# Side-chain changes in a minibinder against an S1-like domain-containing protein

The site on this S1-like domain-containing protein mixes exposed hydrophobic and aromatic side chains with many arginines and lysines. A binder has to cover the nonpolar surface while accommodating positive charges that are costly to remove from water.

Target sequence: MGKVQDHKRSAKSKNQVDTTVQKSARADRFEVSGVVTNCLPNTMFRVQVDQSDVAQMVGRTLLGTLVGKMRLFRIRVMPGDLVKGYVSKYDLEKCKITYRSTQKTLQ

Starting binder, a helical design of 71 residues: SNRMFRLIRRLGRALGESNEREARRAEAEIRREAARNPRYAHYHDLPDDLRAAMRDPDADVEALIRRYMNQ

This is the structural model for those sequences.
């Protein structure tokens, strides 16, 4: 019998093509992005947040560290670089940096 | 030899630095090496897997690379 209730929310017919790549949002952390202002000892960085899923993080400066993939590939991070990362809801003073993007675009 | 490892690192760095031209060059080299040497044939799919994993903040890229390298 039952069926109307469970998981039946989605319009399953449109889920076929556009959403082939999916990942779950993590409830225990949220995204930030911003600019590196300082390089610190021990491969740490000050990151001034420009955008975040959590609005009160915007404008804050966090202590950032590189995630394993950035260390694995020896991705260098310098003051002025635009970065993305995440913050654990359990430690709002720190972030994990997952991406470095080019700040200089062709003008 | 060590060439495949250098190509994988080159690809990962290019992806992490948002350098698409260099990433495509490294991908082509990896696929060329996989086609040339049967020992590395299973690496043919690595560029697609790595690109997806680099975009996913939850993906364990180190584990992905280890799986390819330990085969």
């Amino acid at each position: 019998m039952g069926k109307v209730q469970d998981h039946k929310r989605s319009a399953k017919s449109k889920n076929q093509v556009d959403t082939t790549v999916q990942k779950s949002a993590r409830a225990d952390r949220f995204e930030v992005s911003g600019v590196v202002t300082n390089c610190l000892p021990n491969t740490m960085f000050r990151v001034q947040v420009d955008q975040s899923d959590v609005a009160q993080m915007v404008g804050r400066t966090l202590l950032g560290t590189l995630v394993g993939k950035m260390r694995l590939f020896r991705i260098r991070v310098m003051p002025g670089d635009l970065v993305k990362g995440y913050v654990s809801k359990y430690d709002l003073e720190k972030c994990k940096i997952t991406y470095r993007s080019t700040q200089k675009t062709l003008q | 030899s060590n060439r495949m490892f250098r190509l994988i690192r080159r690809l990962g760095r290019a992806l992490g630095e948002s350098n698409e031209r260099e990433a495509r060059r490294a991908e082509a080299e990896i696929r060329r090496e996989a086609a040339r040497n049967p020992r590395y044939a299973h690496y043919h799919d690595l560029p697609d897997d790595l690109r997806a994993a680099m975009r996913d903040p939850d993906a364990d890229v180190e584990a992905l690379i280890r799986r390819y390298m330990n085969q």

Every structure and binding outcome here comes from computation rather than experiment.

At the start, binder L50 and M54 in helix 3 and V61 in helix 4 gather around target F73. Binder E17 in helix 1 forms a salt bridge with target R100, and loop residue D58 pairs with target R26 and R29. Each candidate is made from the running best, initially this design.

## R55M

The predicted effect of R55M on binding is essentially nil. In helix 3, binder R55 has no stable target contact, whereas methionine lies against target Y99. The added contact brings no evident benefit, and the change is not kept.

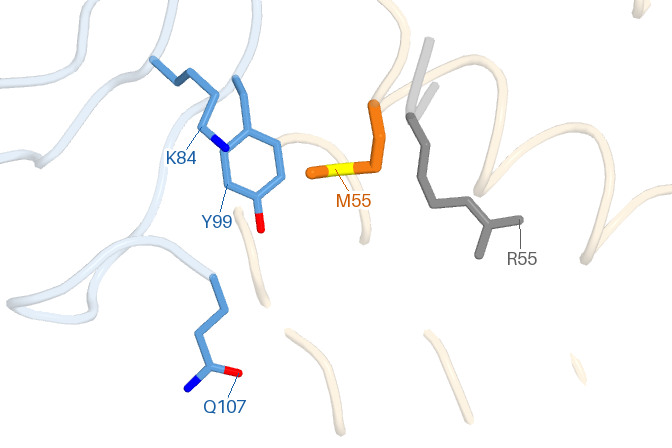
R55M is shown with target K84, Y99 and Q107, with the old side chain gray, the new one orange and target residues blue. Only one of the repeated predictions is pictured each time, with dashes for its possible hydrogen bonds; some don't hold up in repeat predictions, and the text doesn't count them.

## E17K and R55M

With E17K and R55M, computed binding comes out about equal to the running best, which stays. Lysine gives up the salt bridge to target R100, and M55 only grazes target R71. The binder shifts, bringing its S18 against target S101 and its L50 away from target F73. The bridge appears dispensable here, perhaps because the shift compensates.

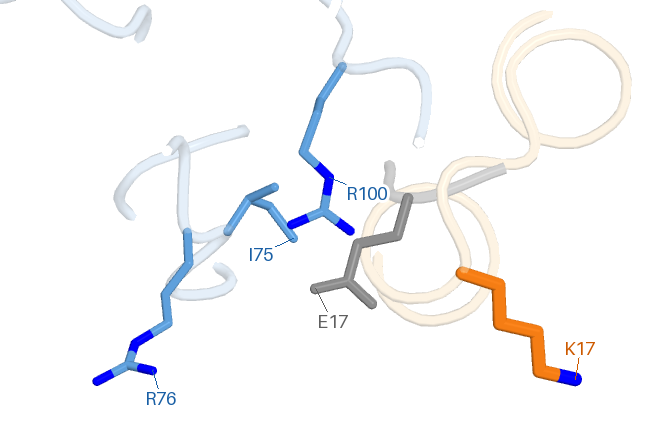
E17K is shown with target I75, R76 and R100.

## G12A, E17D and R55E

The binder bearing G12A, E17D and R55E is predicted to fall far short of the running best. Alanine adds a methyl group where helix 1 skims target F73 and I75, aspartate shortens the acid reaching target R100, and R55E reverses a charge with no steady partner. The candidate cannot be placed reliably on the target, so no contacts identify the cause.

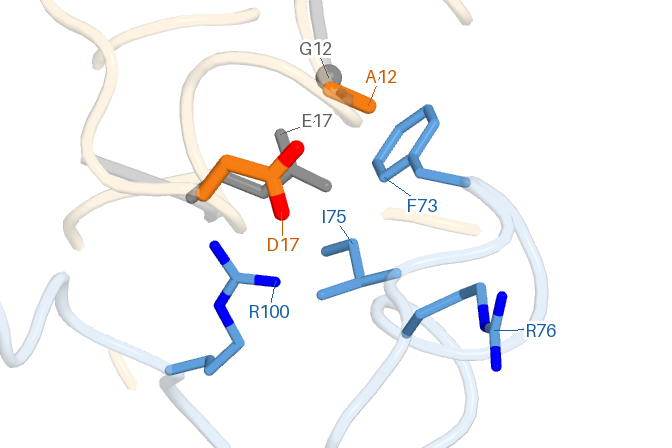
E17D and G12A are laid onto the earlier pose beside target F73, I75, R76 and R100.

## R9E, V61L and E62H

Together, R9E, V61L and E62H make the binder less sticky toward the target in the prediction. Binder R9, in helix 1, hydrogen-bonds to the backbone of target L72 despite lying near target R74. Glutamate would ease that repulsion but cannot donate the bond. V61L enlarges a side chain resting on target K69 and F73, and E62H alters a marginal helix 4 contact with target L72. The new binding position is uncertain, leaving these effects unresolved.

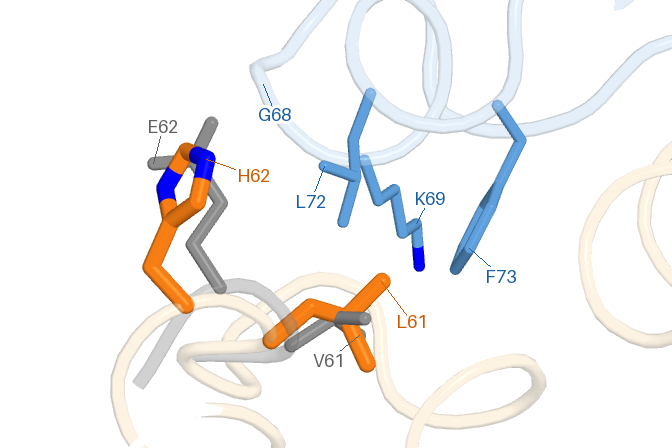
V61L and E62H are laid onto the earlier pose beside target G68, K69, L72 and F73.

## E17R, D58N and E62F

The predicted effect of E17R, D58N and E62F is to reduce binding sharply. Three acids disappear, including the partners of target R100, R26 and R29, and no dependable pose emerges. Since a positive residue at binder position 17 is tolerated in the E17K candidate, the cumulative loss of negative charge is a likelier explanation than that reversal alone.

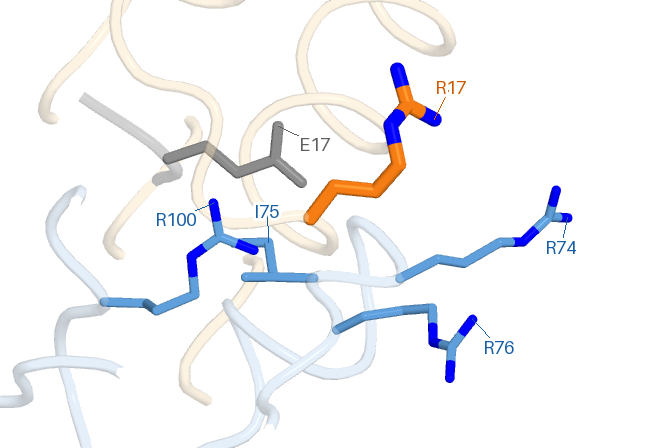
E17R is laid onto the earlier pose beside target R74, I75, R76 and R100.

## G12A, R13E and L50I

With G12A, R13E and L50I, modelled binding comes out far weaker than for the running best. Binder G12 and R13 lightly touch the target stretch from F73 to R76, while L50 rests on F73. The new contacts cannot be assigned. Both candidates containing G12A fare very badly, suggesting little room there, but neither isolates it.

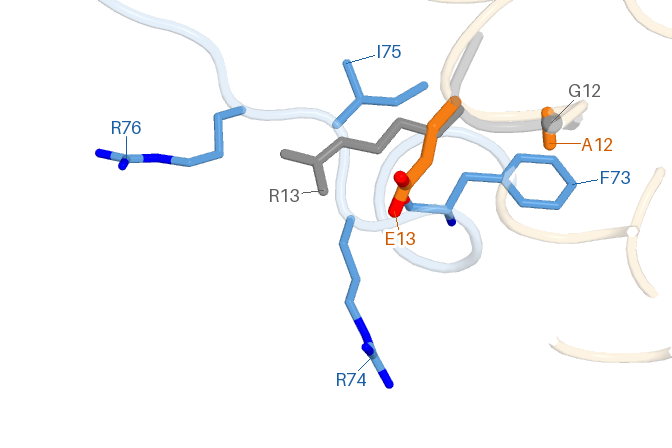
R13E and G12A are laid onto the earlier pose beside target F73, R74, I75 and R76.

## I8K, M54I and D56R

The binder bearing I8K, M54I and D56R is expected to underperform the running best by a wide margin. Binder M54 nestles against target K69 and F73, a fit that branched isoleucine may not reproduce. The other changes put positive charge near target F73 (from helix 1) and K69 (from a loop). Without a reliable pose, these remain possible causes only.

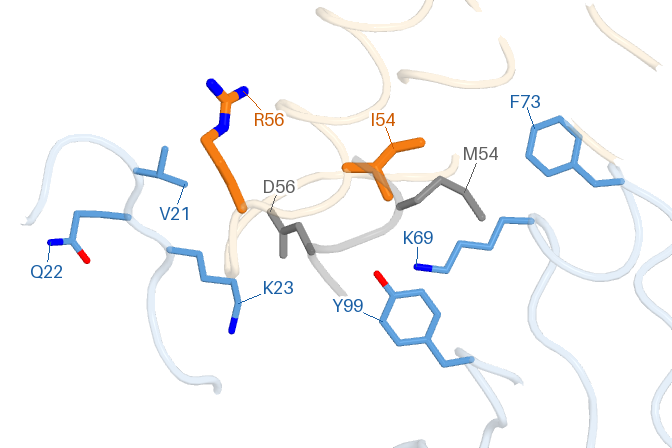
M54I and D56R are laid onto the earlier pose beside target residues including K69, F73 and Y99.

## D49R and D58E

D49R and D58E strengthen the binder's predicted hold on the target. Binder position 49, in helix 3, has no steady contact before or after. E58 leaves the salt bridges with target R26 and R29 and sits near the like-charged target E31. Binder P57 gains packing against target Y99, while E17 loses its bridge to target R100. These contacts do not readily explain the gain. Both changes carry forward.

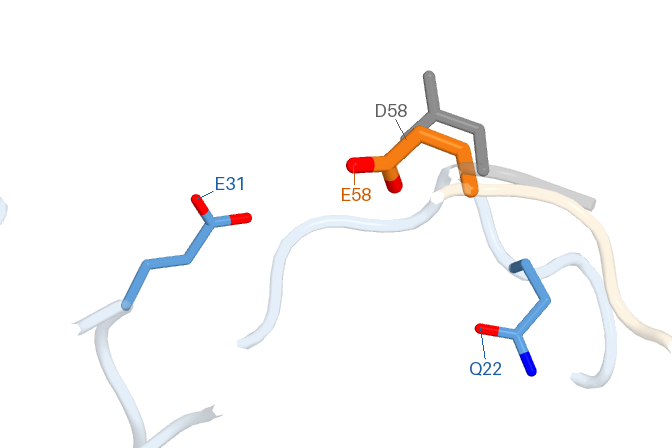
D58E is shown with target Q22 and E31, with the old binder laid onto the new pose.

## G16A

The computed effect of G16A is a large reduction in binding. Binder G16, in helix 1, brushes target I75 and R100, and the alanine candidate has no well-defined placement. The added methyl group may be hard to accommodate in this particular sequence and pose.

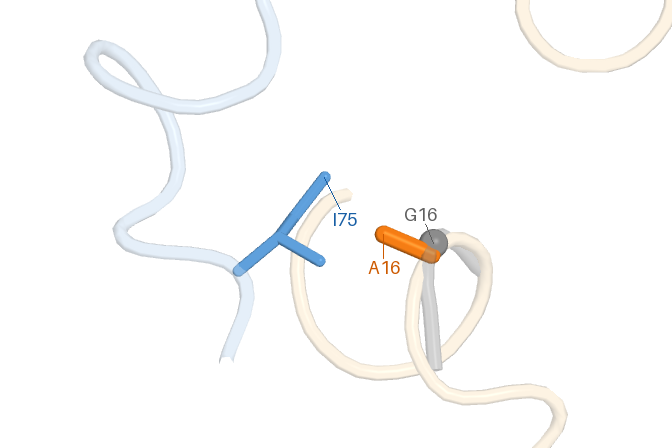
G16A is laid onto the earlier pose beside target I75.

## S18M

With S18M, predicted binding is about level with the running best. The loop serine hardly reaches target R100 and T102, whereas methionine lies against target K84 and Y99. Binder G16 gains a backbone hydrogen bond to target R100, and E17 recovers its salt bridge. Losses, including binder P57's contact with target Y99, may offset these gains, and the running best stands.

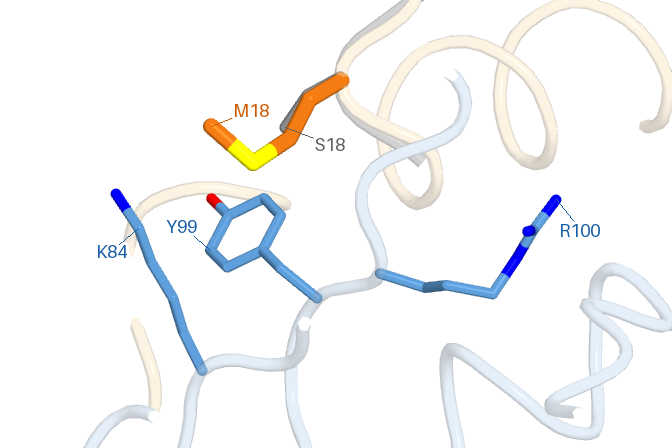
S18M is shown with target K84, Y99 and R100, with the old binder laid onto the new pose.

## G16A, S18M and A63Q

The binder bearing G16A, S18M and A63Q is predicted to outperform the running best. In a shifted pose, A16 meets target I75 and forms a backbone-to-backbone hydrogen bond with target R100, while M18 covers target K84, Y99 and S101. Binder R13 and E17 also close onto I75, and R13 bonds to the backbone of target F73, although L50 loses its packing there. Q63, in helix 4, has no steady contact.

Neither G16A nor S18M helps alone. Methionine plausibly favors a register in which the alanine methyl becomes useful, though a contribution from A63Q cannot be excluded. All three carry forward.

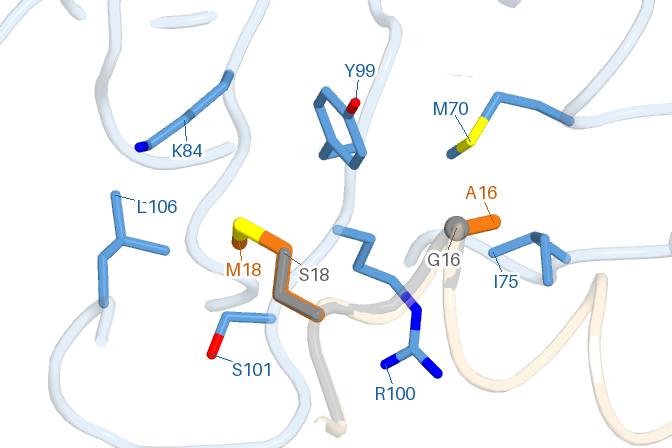
S18M and G16A are shown with target residues including I75, K84, Y99, R100 and S101, with the old binder laid onto the new pose.

## E58D

E58D renders the binder stickier toward the target in the prediction. In the current pose, binder E58 pairs with target R26 only, while aspartate bridges both R26 and R29. The shorter side chain apparently positions its carboxylate better for the two arginines. This return to the starting residue carries forward.

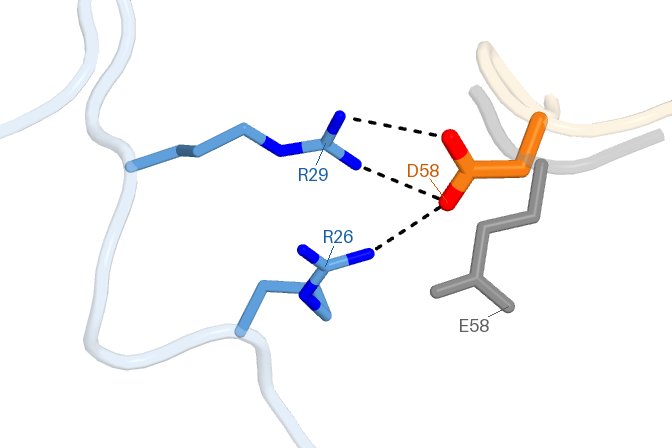
E58D is shown with target R26 and R29.

## R13S, N19E and L50V

The predicted effect of R13S, N19E and L50V is to weaken binding greatly. Binder R13 hydrogen-bonds to the backbone of target F73 and R74 and lies along I75. Serine keeps none of this, and the pose shifts. Loop position 19 has no steady contact either way, and L50V loses only a slight touch on target F73. Loss of the arginine is thus the likeliest cause, although it is not tested alone.

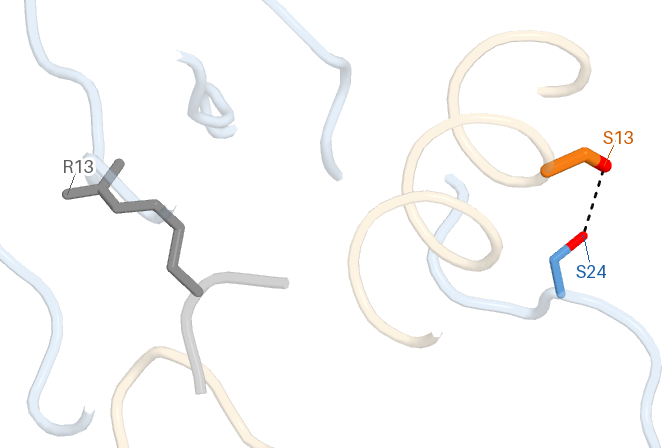
R13S is shown with target S24, with the old binder laid onto the new pose.

## R9L, P57R and E62D

With R9L, P57R and E62D, computed binding comes out far weaker than for the running best. L9 trades the hydrogen bond to target L72 for packing against F73. R57 and D62 retain their predecessors' contacts with target Y86 and L72, respectively, and the binder backbone gains hydrogen bonds to target K69. The missing R9 bond, or a looser and more positive loop without proline, may outweigh those gains.

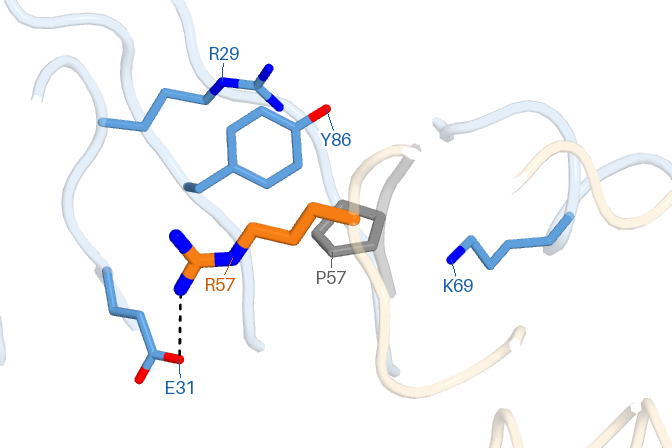
P57R is shown with target R29, E31, K69 and Y86.

## D58F and I65R

The binder bearing D58F and I65R is predicted to trail the running best badly. Phenylalanine lies against target R26, R29 and Y86 but cannot form salt bridges. In helix 4, I65 contacts target F73, whereas arginine turns to L72, and binder V61 also loses F73. Despite some new contacts elsewhere, disturbing both the charge pairing and the hydrophobic cluster probably accounts for the decline.

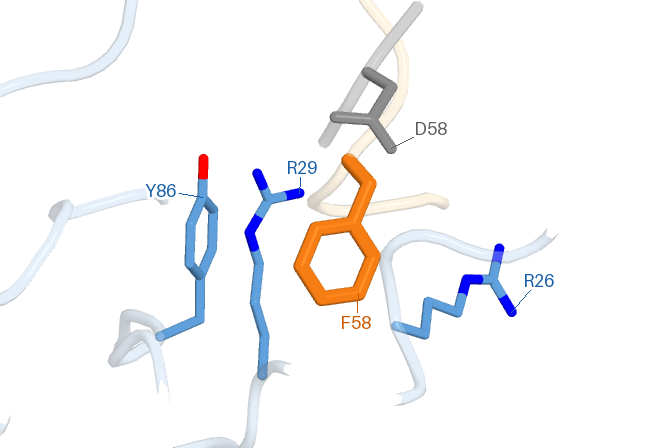
D58F is shown with target R26, R29 and Y86.

## D56Y

D56Y loosens the binder's modelled hold on the target. Loop residue D56 has no steady target contact, and Y56 adds a hydrogen bond from its backbone to target K69, so the contacts do not explain the result. The aspartate may help through loop shape or longer-range attraction to the basic site.

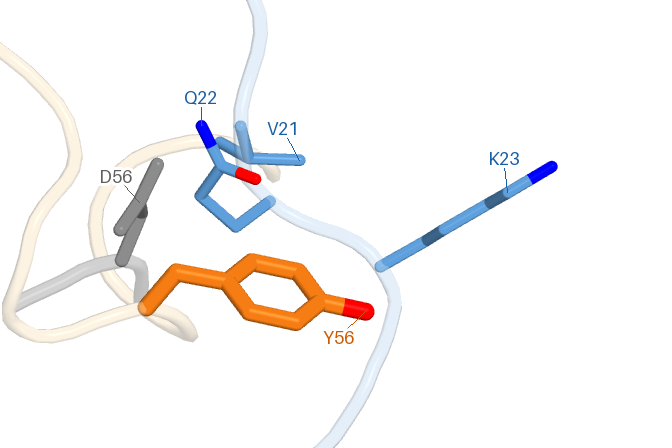
D56Y is shown with target V21, Q22 and K23.

## L15I, E17D and I65L

The expected effect of L15I, E17D and I65L is to reduce binding. Binder position 15, in helix 1, still grazes target Y99, and position 65 still contacts target F73, now joined by L50. D17 keeps the salt bridge to target R100 and adds hydrogen bonds with T102, but lacks glutamate's packing against I75, R100 and T102. That loss is a plausible cause, although the other changes could contribute.

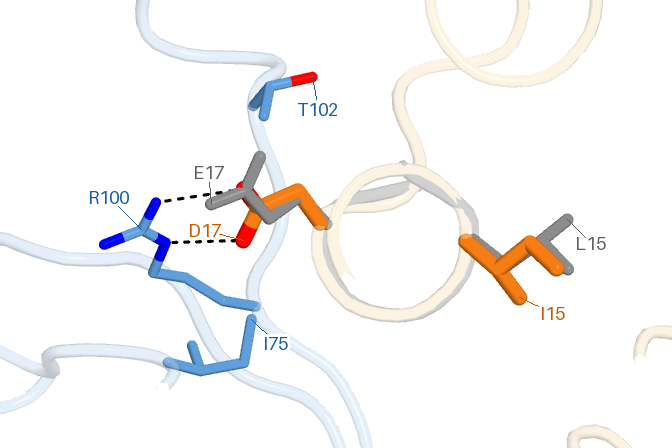
E17D and L15I are shown with target I75, R100 and T102.

## The final design and what the target favors

The overall best is the E58D candidate, which differs from the start by G16A, S18M, D49R and A63Q. It is predicted to bind far better than the starting design, with a confidently modelled interface.

Final sequence: SNRMFRLIRRLGRALAEMNEREARRAEAEIRREAARNPRYAHYHDLPDRLRAAMRDPDADVEQLIRRYMNQ

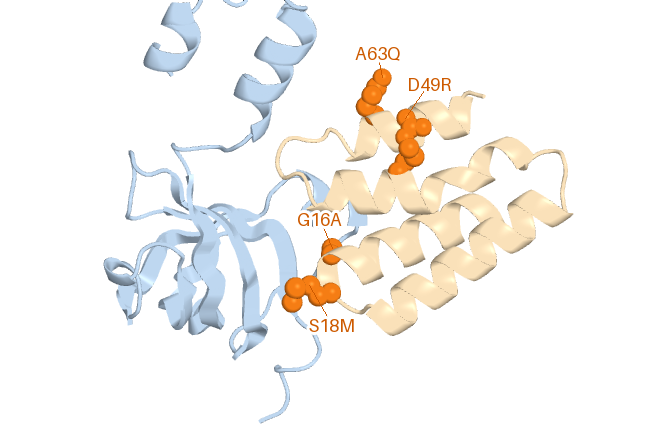
The final complex is shown with the target pale blue, the binder pale orange and side chains that differ from the start as orange spheres.

The predictions favor nonpolar side chains around target F73, supplied by binder M54, V61 and I65, with P57 against target Y86. Binder R9 and R13 donate hydrogen bonds to the target backbone from L72 to R74, so arginine can suit even this basic site. Acids meet the target's arginines: short D58 for R26 and R29 and, less certainly, longer E17 for R100. Small A16 and long, nonpolar M18 extend the interface over target I75, K84 and Y99, a benefit seen only when they arrive together with A63Q.

The predictions disfavor candidates that strip acids from binder positions 56 and 58, replace R9 or R13, put charge into the cluster around target F73, or enlarge binder G12, although most of this evidence comes from combined changes. Extra contacts alone do not ensure better predicted binding, and a side chain's value can depend on its neighbors and the pose.